The target is a bacterial AlpA family phage regulatory protein: MIQLLRTKHVTNKLSRSKTSLYRQIQDGLIPPPVKVNGCSYWLDSEIQEIIQTEISGASIEARQKMTTRIIKNRQPSLTQAHNPKN

The starting binder is a nanobody, numbered sequentially rather than by an antibody scheme: EVQLVESGGGLVQPGGSLRLSCAASGFSITKGAMAWFRQAPGKEREGVSGIRSSDGKTYYADSVKGRFTISSDNAKNTVYLQMNSLRPEDTAVYYCARSSVQTDEVLAELFYYYWGKGTLVTVSS

A model of the two together, with the target as the first chain:
Amino acid sequence: MIQLLRTKHVTNKLSRSKTSLYRQIQDGLIPPPVKVNGCSYWLDSEIQEIIQTEISGASIEARQKMTTRIIKNRQPSLTQAHNPKN
Amino acid sequence: EVQLVESGGGLVQPGGSLRLSCAASGFSITKGAMAWFRQAPGKEREGVSGIRSSDGKTYYADSVKGRFTISSDNAKNTVYLQMNSLRPEDTAVYYCARSSVQTDEVLAELFYYYWGKGTLVTVSS
């Protein structure tokens, strides 16, 4: 089941303030939200993965690599293949 | 609060030069990646040049290689795009963008969450 989370739900699940959440986004530790009509969303599965990685005691570098992978996974192969560049 | 402010756009003749600046605040440009994108009227936005903070590696679209140079001044938290030998097809709104993650795909728009408002560059005789 795919579930979209708004900022309040994410701050509650992560036990972090909005300020701390966005600081960690700036540091590459948490992926930025997807914007839909000006509203910020995360997938629940992404937040669960972040929680598991943090609980495991992962290094800053490992968390940053996870974040890069999460962002990359948001892009379906068909979207990537539709590139008008020559 | 993350902000990116572009400047240096304007009207220039073919063969001329412009230097764009992107003043960043609310984060350090020494983390993640910074890039310039451009969008010409009726076209999709495309990556122009980028710099990856971890190793300082620079990236260029084939259409601008040898003519454009990206650089940074970390003390001023500012990124520059030196544009030489400008052509009419370089006419576009140029956007500064920031990614909080390191990636080999520095010119992929997908990785950029923070954007400036853009600065217009017009190359016309």

The site takes in a helical stretch of the target around Ile25 and Gln26, a loop at Pro32 and Pro33, and a helical face from Thr67 to Lys72. The binder meets it mostly through its CDR3 loop. All structures here are modelled, and every verdict on binding is a prediction from an interface score, not a measurement. Each mutant is built on and compared with the template, the best design so far.

Problem. Ser99, in CDR3, has no steady contact with the target. What does alanine do in its place?

Solution. Predicted binding is improved, and this mutant becomes the template. Ala99 makes no steady contact either, but the binder's Ser100 gains a hydrogen bond to the target's Gln26 backbone, and Leu110 now packs on target Lys72. The benefit is probably indirect, through the shape of the loop.

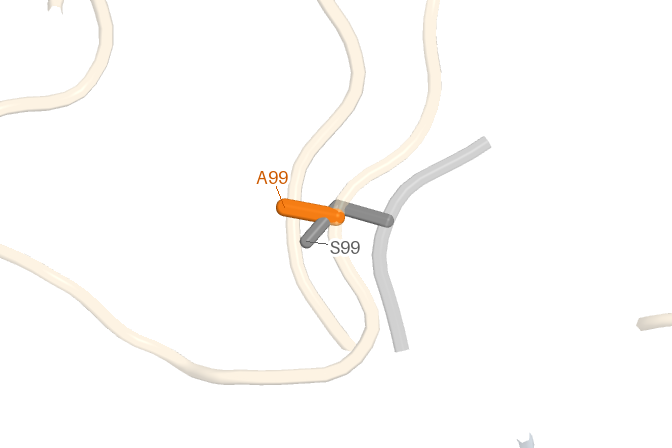
Alanine in place of Ser99, with the old side chain gray and the new one orange; target residues, blue in these close-ups, are too distant to be drawn here. Only one of the repeated predictions is pictured each time, with dashes for its possible hydrogen bonds; a bond that most other predictions lack is treated as absent in the text.

Problem. Glu109, in CDR3, only grazes the target's Ala81. How does tyrosine fare there?

Solution. Computed binding goes up, and Tyr109 is kept. It rests against target Pro84 and hydrogen-bonds to its backbone, a pairing that suits an aromatic ring tipped with a hydroxyl. The binder's Val101, Glu105 and Tyr114 also gain contacts with target Gly28, Gln75 and Gln26 respectively, so the benefit may be distributed.

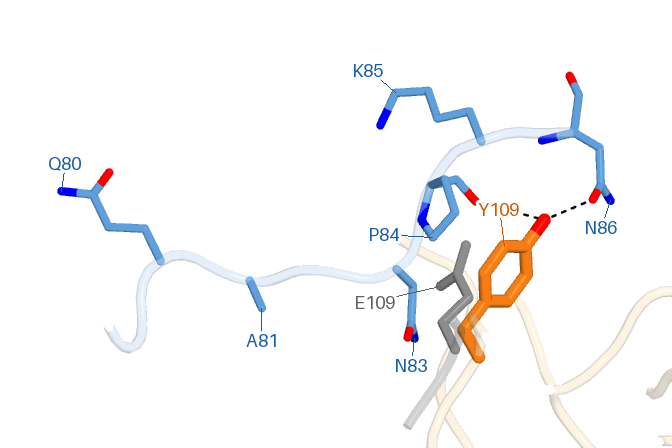
Tyrosine in place of Glu109, near target Ala81 and Pro84.

Problem. Leu110, in CDR3, packs against the target's Ile71 and Gln75. What follows from alanine in its place?

Solution. The mutant outperforms the template in silico and succeeds it. Ala110 keeps only the Gln75 contact, and the binder's Tyr114 stops packing on target Gln26. However, Glu105 now packs on target Lys72, and Phe111 on target Thr68. Less bulk may let these neighbours settle against the helix.

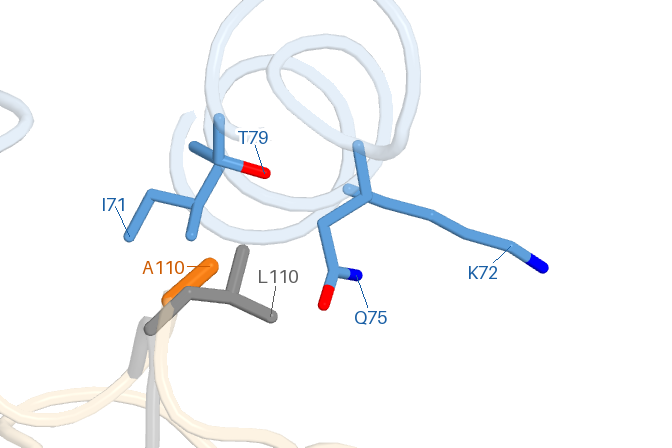
Alanine in place of Leu110, near target Ile71, Lys72 and Gln75.

Problem. The binder's Gly26, in CDR1, hydrogen-bonds through its backbone to the target's Gln26. What if it becomes histidine?

Solution. Predicted binding is essentially unchanged, so glycine stays. The bond survives, as a backbone bond can with a different side chain, and the binder's Tyr114 picks up packing on Gln26 to no clear benefit.

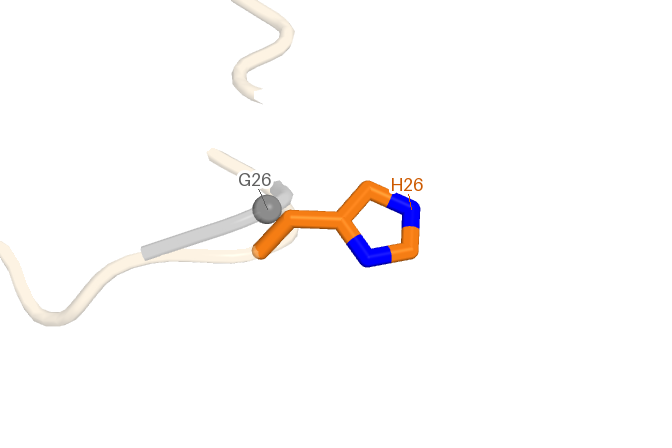
Histidine in place of binder Gly26, with no target residue close enough to draw.

Problem. Tyr113, in CDR3, lies against the target's Pro32 and Pro33. What is the effect of aspartate there?

Solution. The predicted effect is strongly negative, and no reliable bound arrangement emerges. A short, charged side chain is probably a poor partner for two nonpolar proline rings.

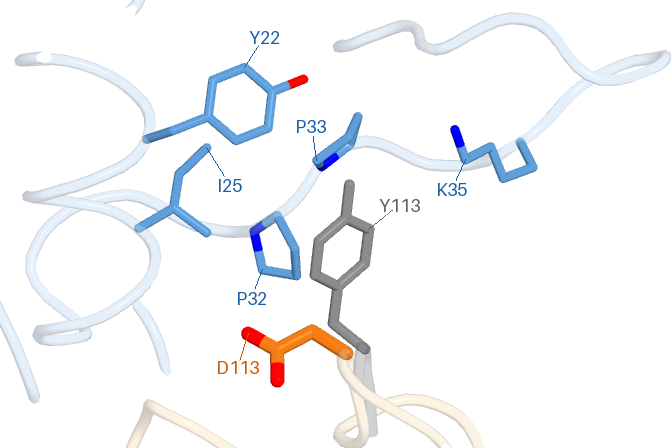
Aspartate in place of Tyr113, laid onto the template's pose near target Pro32 and Pro33.

Problem. Ser100, in CDR3, hydrogen-bonds to the target backbone at Ile25 and Gln26. How does arginine compare?

Solution. It is far inferior by the score, and the binder cannot be placed with confidence. Arginine can donate hydrogen bonds, but is probably too long for a position so close to the target's main chain.

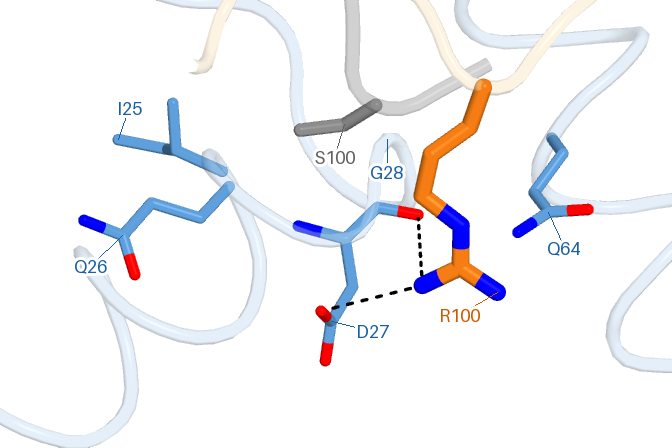
Arginine in place of Ser100, near target Ile25, Gln26 and Asp27.

Problem. Tyr114, in CDR3, brushes the target's Ile25 and Gln26. What happens with phenylalanine, which lacks the hydroxyl?

Solution. Computed binding goes down. Phe114 packs on target Tyr22 and Gln26, and the binder's Tyr113 reaches target Ile25, but the backbone bond from binder Gly26 to target Gln26 disappears. The hydroxyl may help align this edge of the interface.

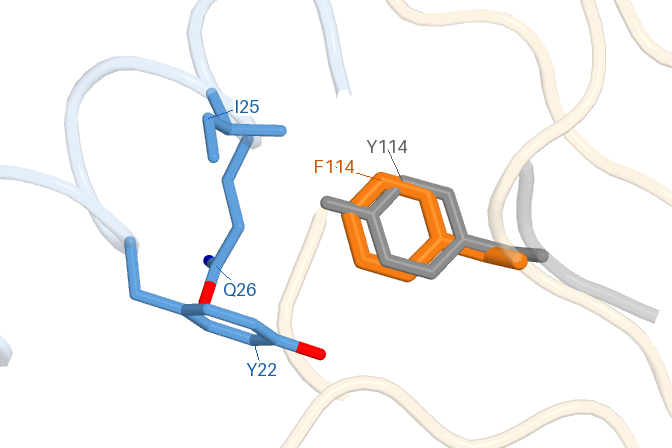
Phenylalanine in place of Tyr114, near target Tyr22, Ile25 and Gln26.

Problem. Gln102, in CDR3, makes a backbone hydrogen bond to the target's Thr68. What does glutamate do there?

Solution. The two designs are about level by the score, and glutamine is retained. The bond persists, and since it uses the binder's main chain, the added charge seems to matter little.

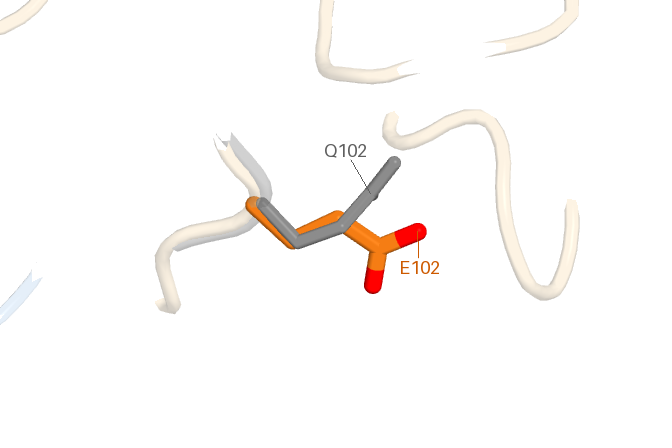
Glutamate in place of Gln102, with no target residue close enough to draw.

Problem. Glu105, in CDR3, packs on the target's Lys72, forms a salt bridge with it and hydrogen-bonds to target Gln75. What comes of tyrosine in its place?

Solution. Predicted binding is sharply reduced, and the modelled complex is uncertain. Tyrosine is bulkier and has no negative charge to offer the lysine, either of which could be responsible.

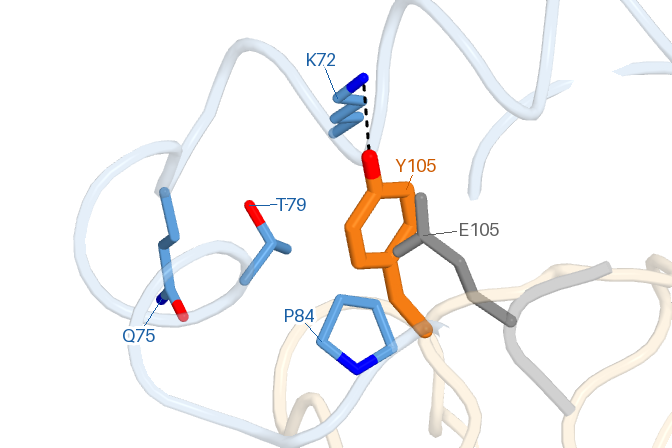
Tyrosine in place of Glu105, near target Lys72 and Gln75.

Problem. How does leucine do in place of Tyr113, against the target's Pro32 and Pro33?

Solution. It underperforms badly in silico, with no dependable binding geometry. Taken with aspartate, this suggests that nonpolar character is not enough and that the prolines favor tyrosine's broad, flat ring.

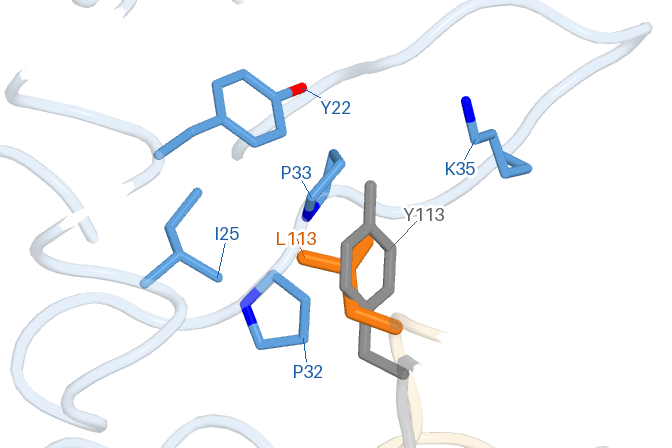
Leucine in place of Tyr113, near target Pro32 and Pro33.

Problem. Arg98, in CDR3, hydrogen-bonds to the backbone of the target's Gln26. What does a replacement by tyrosine bring?

Solution. The predicted effect is negative. Tyr98 only skims Gln26, the binder's Ser100 trades its hydrogen bond to that residue for packing, and Val101 shifts from target Thr68 to Ile71. A rigid ring probably cannot reach the backbone as the flexible arginine does.

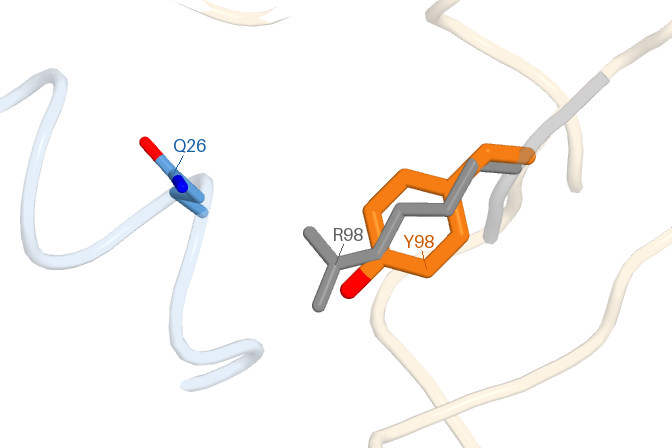
Tyrosine in place of Arg98, near target Gln26.

Problem. Phe111, in CDR3, sits on the target's Thr68, Ile71 and Lys72. How does tryptophan fare in its place?

Solution. Computed binding drops steeply. Trp111 touches the same residues, and the binder's Tyr114 gains packing on target Gln26, but Gln102 loses its bond to Thr68 and Glu105 its packing on Lys72. The larger ring likely pushes its neighbours off the helix.

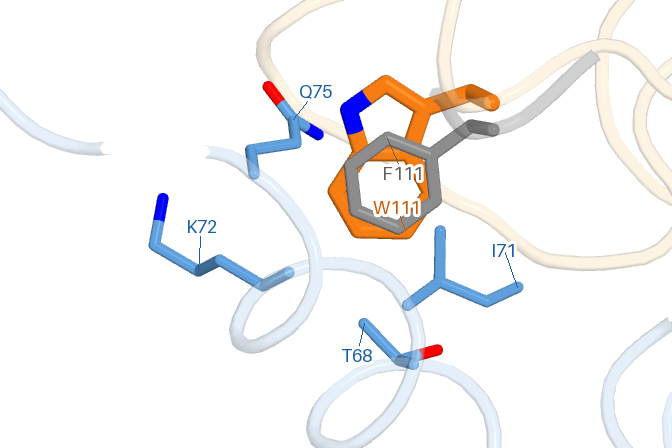
Tryptophan in place of Phe111, near target Thr68, Ile71 and Lys72.

Problem. What about glutamate in place of Ser100, which bonds to the target's Ile25 and Gln26 backbone?

Solution. The mutant is much inferior by the score and finds no trustworthy pose. A carboxylate cannot donate hydrogen bonds to backbone carbonyls. With both charges faring poorly, size may also be a shared problem.

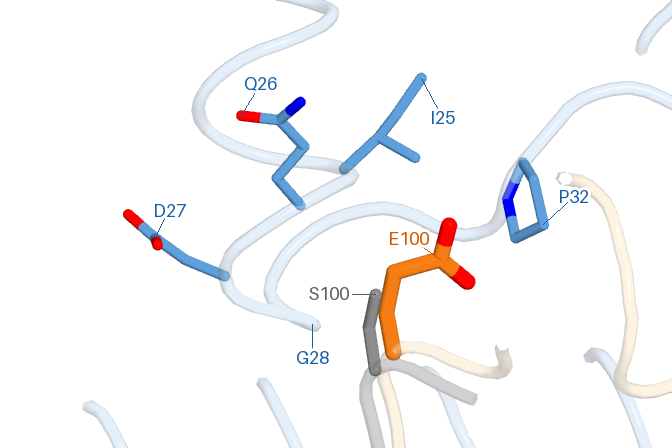
Glutamate in place of Ser100, near target Ile25, Gln26 and Asp27.

Problem. Ala108, in CDR3, makes only glancing contact with the target's Gln75. What does valine do there?

Solution. Predicted binding is greatly reduced. Valine touches Gln75 just as lightly, so the contacts do not explain the loss. Its branched side chain might disturb the loop's conformation.

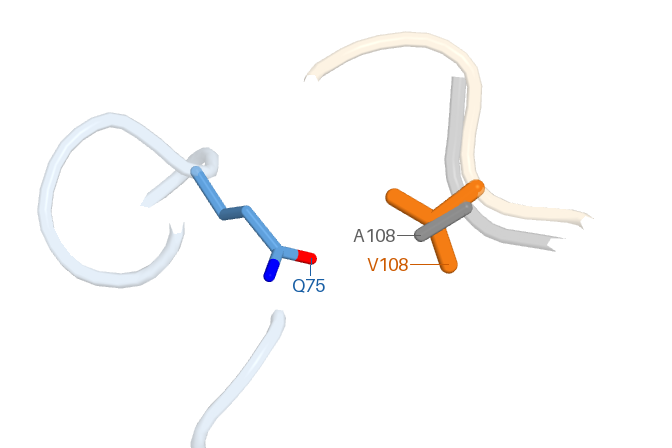
Valine in place of Ala108, near target Gln75.

Problem. How does proline behave in place of Ser100, the hydrogen-bond partner of the target's Ile25 and Gln26?

Solution. It underperforms in silico, though less severely than arginine or glutamate. Pro100 hovers at the edge of contact with target Ile25 through Gly28 and makes neither bond. A compact residue seems to fit, but the hydroxyl is probably needed for anchoring.

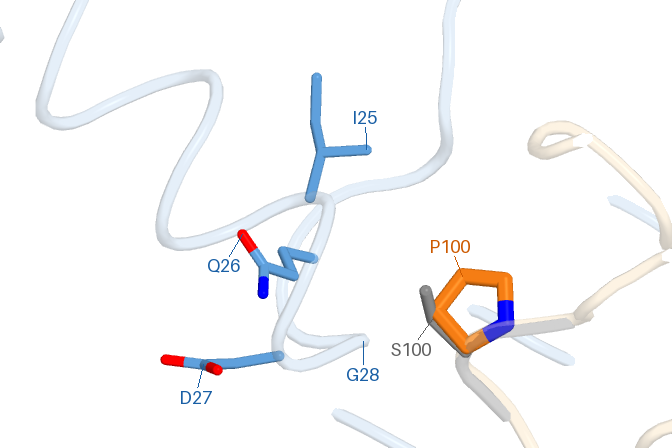
Proline in place of Ser100, near target Ile25, Gln26, Asp27 and Gly28.

Problem. What results from isoleucine in place of Tyr114, which lightly touches the target's Ile25 and Gln26?

Solution. The predicted effect is heavily negative, and the binder's placement becomes unreliable. Phenylalanine cost less, so both ring and hydroxyl appear to count, perhaps by supporting the base of CDR3.

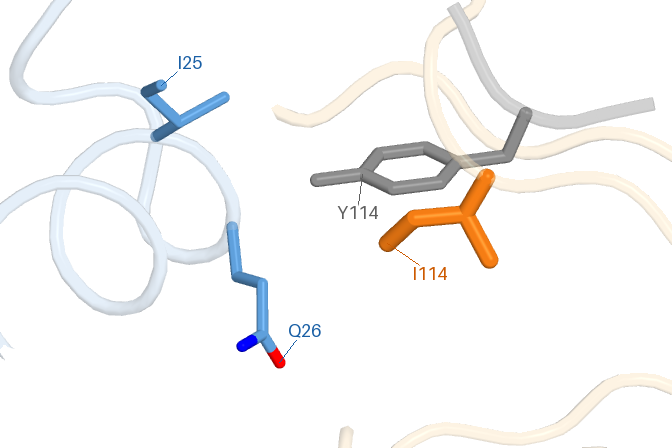
Isoleucine in place of Tyr114, near target Ile25 and Gln26.

Problem. What does alanine do in place of Glu105, the partner of the target's Lys72 and Gln75?

Solution. Computed binding falls a long way, leaving no convincing complex. A small replacement fares poorly just as a large one does, which points to loss of the carboxylate as the likely cause.

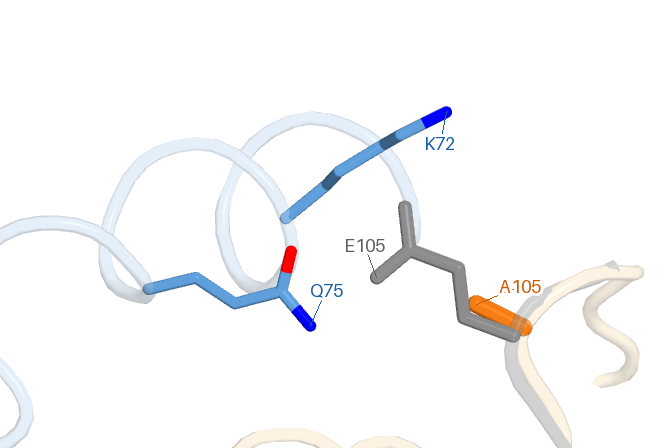
Alanine in place of Glu105, near target Lys72 and Gln75.

Problem. How does arginine fare in place of Phe111, on the target's Thr68, Ile71 and Lys72?

Solution. Predicted binding is severely reduced, and the pose is in doubt. Arginine would bring positive charge next to Lys72 and cover Ile71 poorly. Together with tryptophan, it suggests a patch that suits a nonpolar ring of modest size.

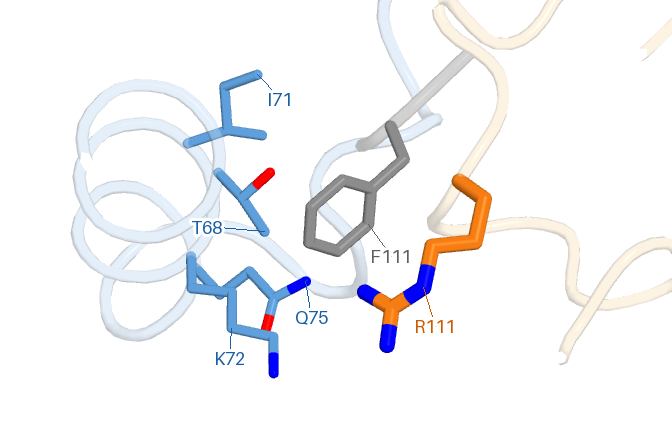
Arginine in place of Phe111, near target Thr68, Ile71 and Lys72.

The best design carries alanine in place of Ser99, tyrosine in place of Glu109 and alanine in place of Leu110. It far outperforms the starting binder in silico, with a confidently modelled interface: EVQLVESGGGLVQPGGSLRLSCAASGFSITKGAMAWFRQAPGKEREGVSGIRSSDGKTYYADSVKGRFTISSDNAKNTVYLQMNSLRPEDTAVYYCARASVQTDEVLAYAFYYYWGKGTLVTVSS

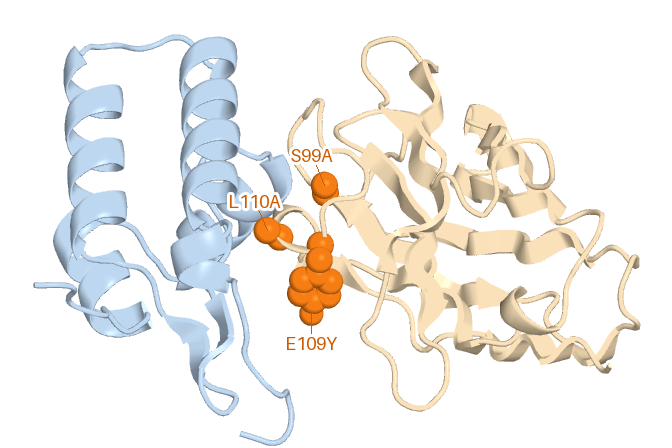
The whole final complex, with the target pale blue, the binder pale orange and the side chains that differ from the start as orange spheres.

The predictions favor a binder that holds this target in three places. At the target's Ile25 and Gln26 backbone, they favor hydrogen-bond donors of the right reach, the small Ser100 and the long Arg98, with Tyr114 alongside. Against target Pro32 and Pro33, they favor the flat ring of Tyr113. On the helical face, they favor Phe111 over target Thr68, Ile71 and Lys72, and the acidic Glu105 paired with target Lys72 and Gln75.

Around these anchors, alanine is preferred at binder positions 99, 108 and 110. Tyrosine is preferred at 109, although its contact with target Pro84 is not a steady feature of the final model. Binder positions 26 and 102, which bond through their backbone, tolerate the replacements tried. The predictions disfavor long or charged residues and proline at 100, tyrosine at 98, extra bulk at 108 or 111, positive charge at 111, and loss of the acid at 105 or of the tyrosine at 113 or 114.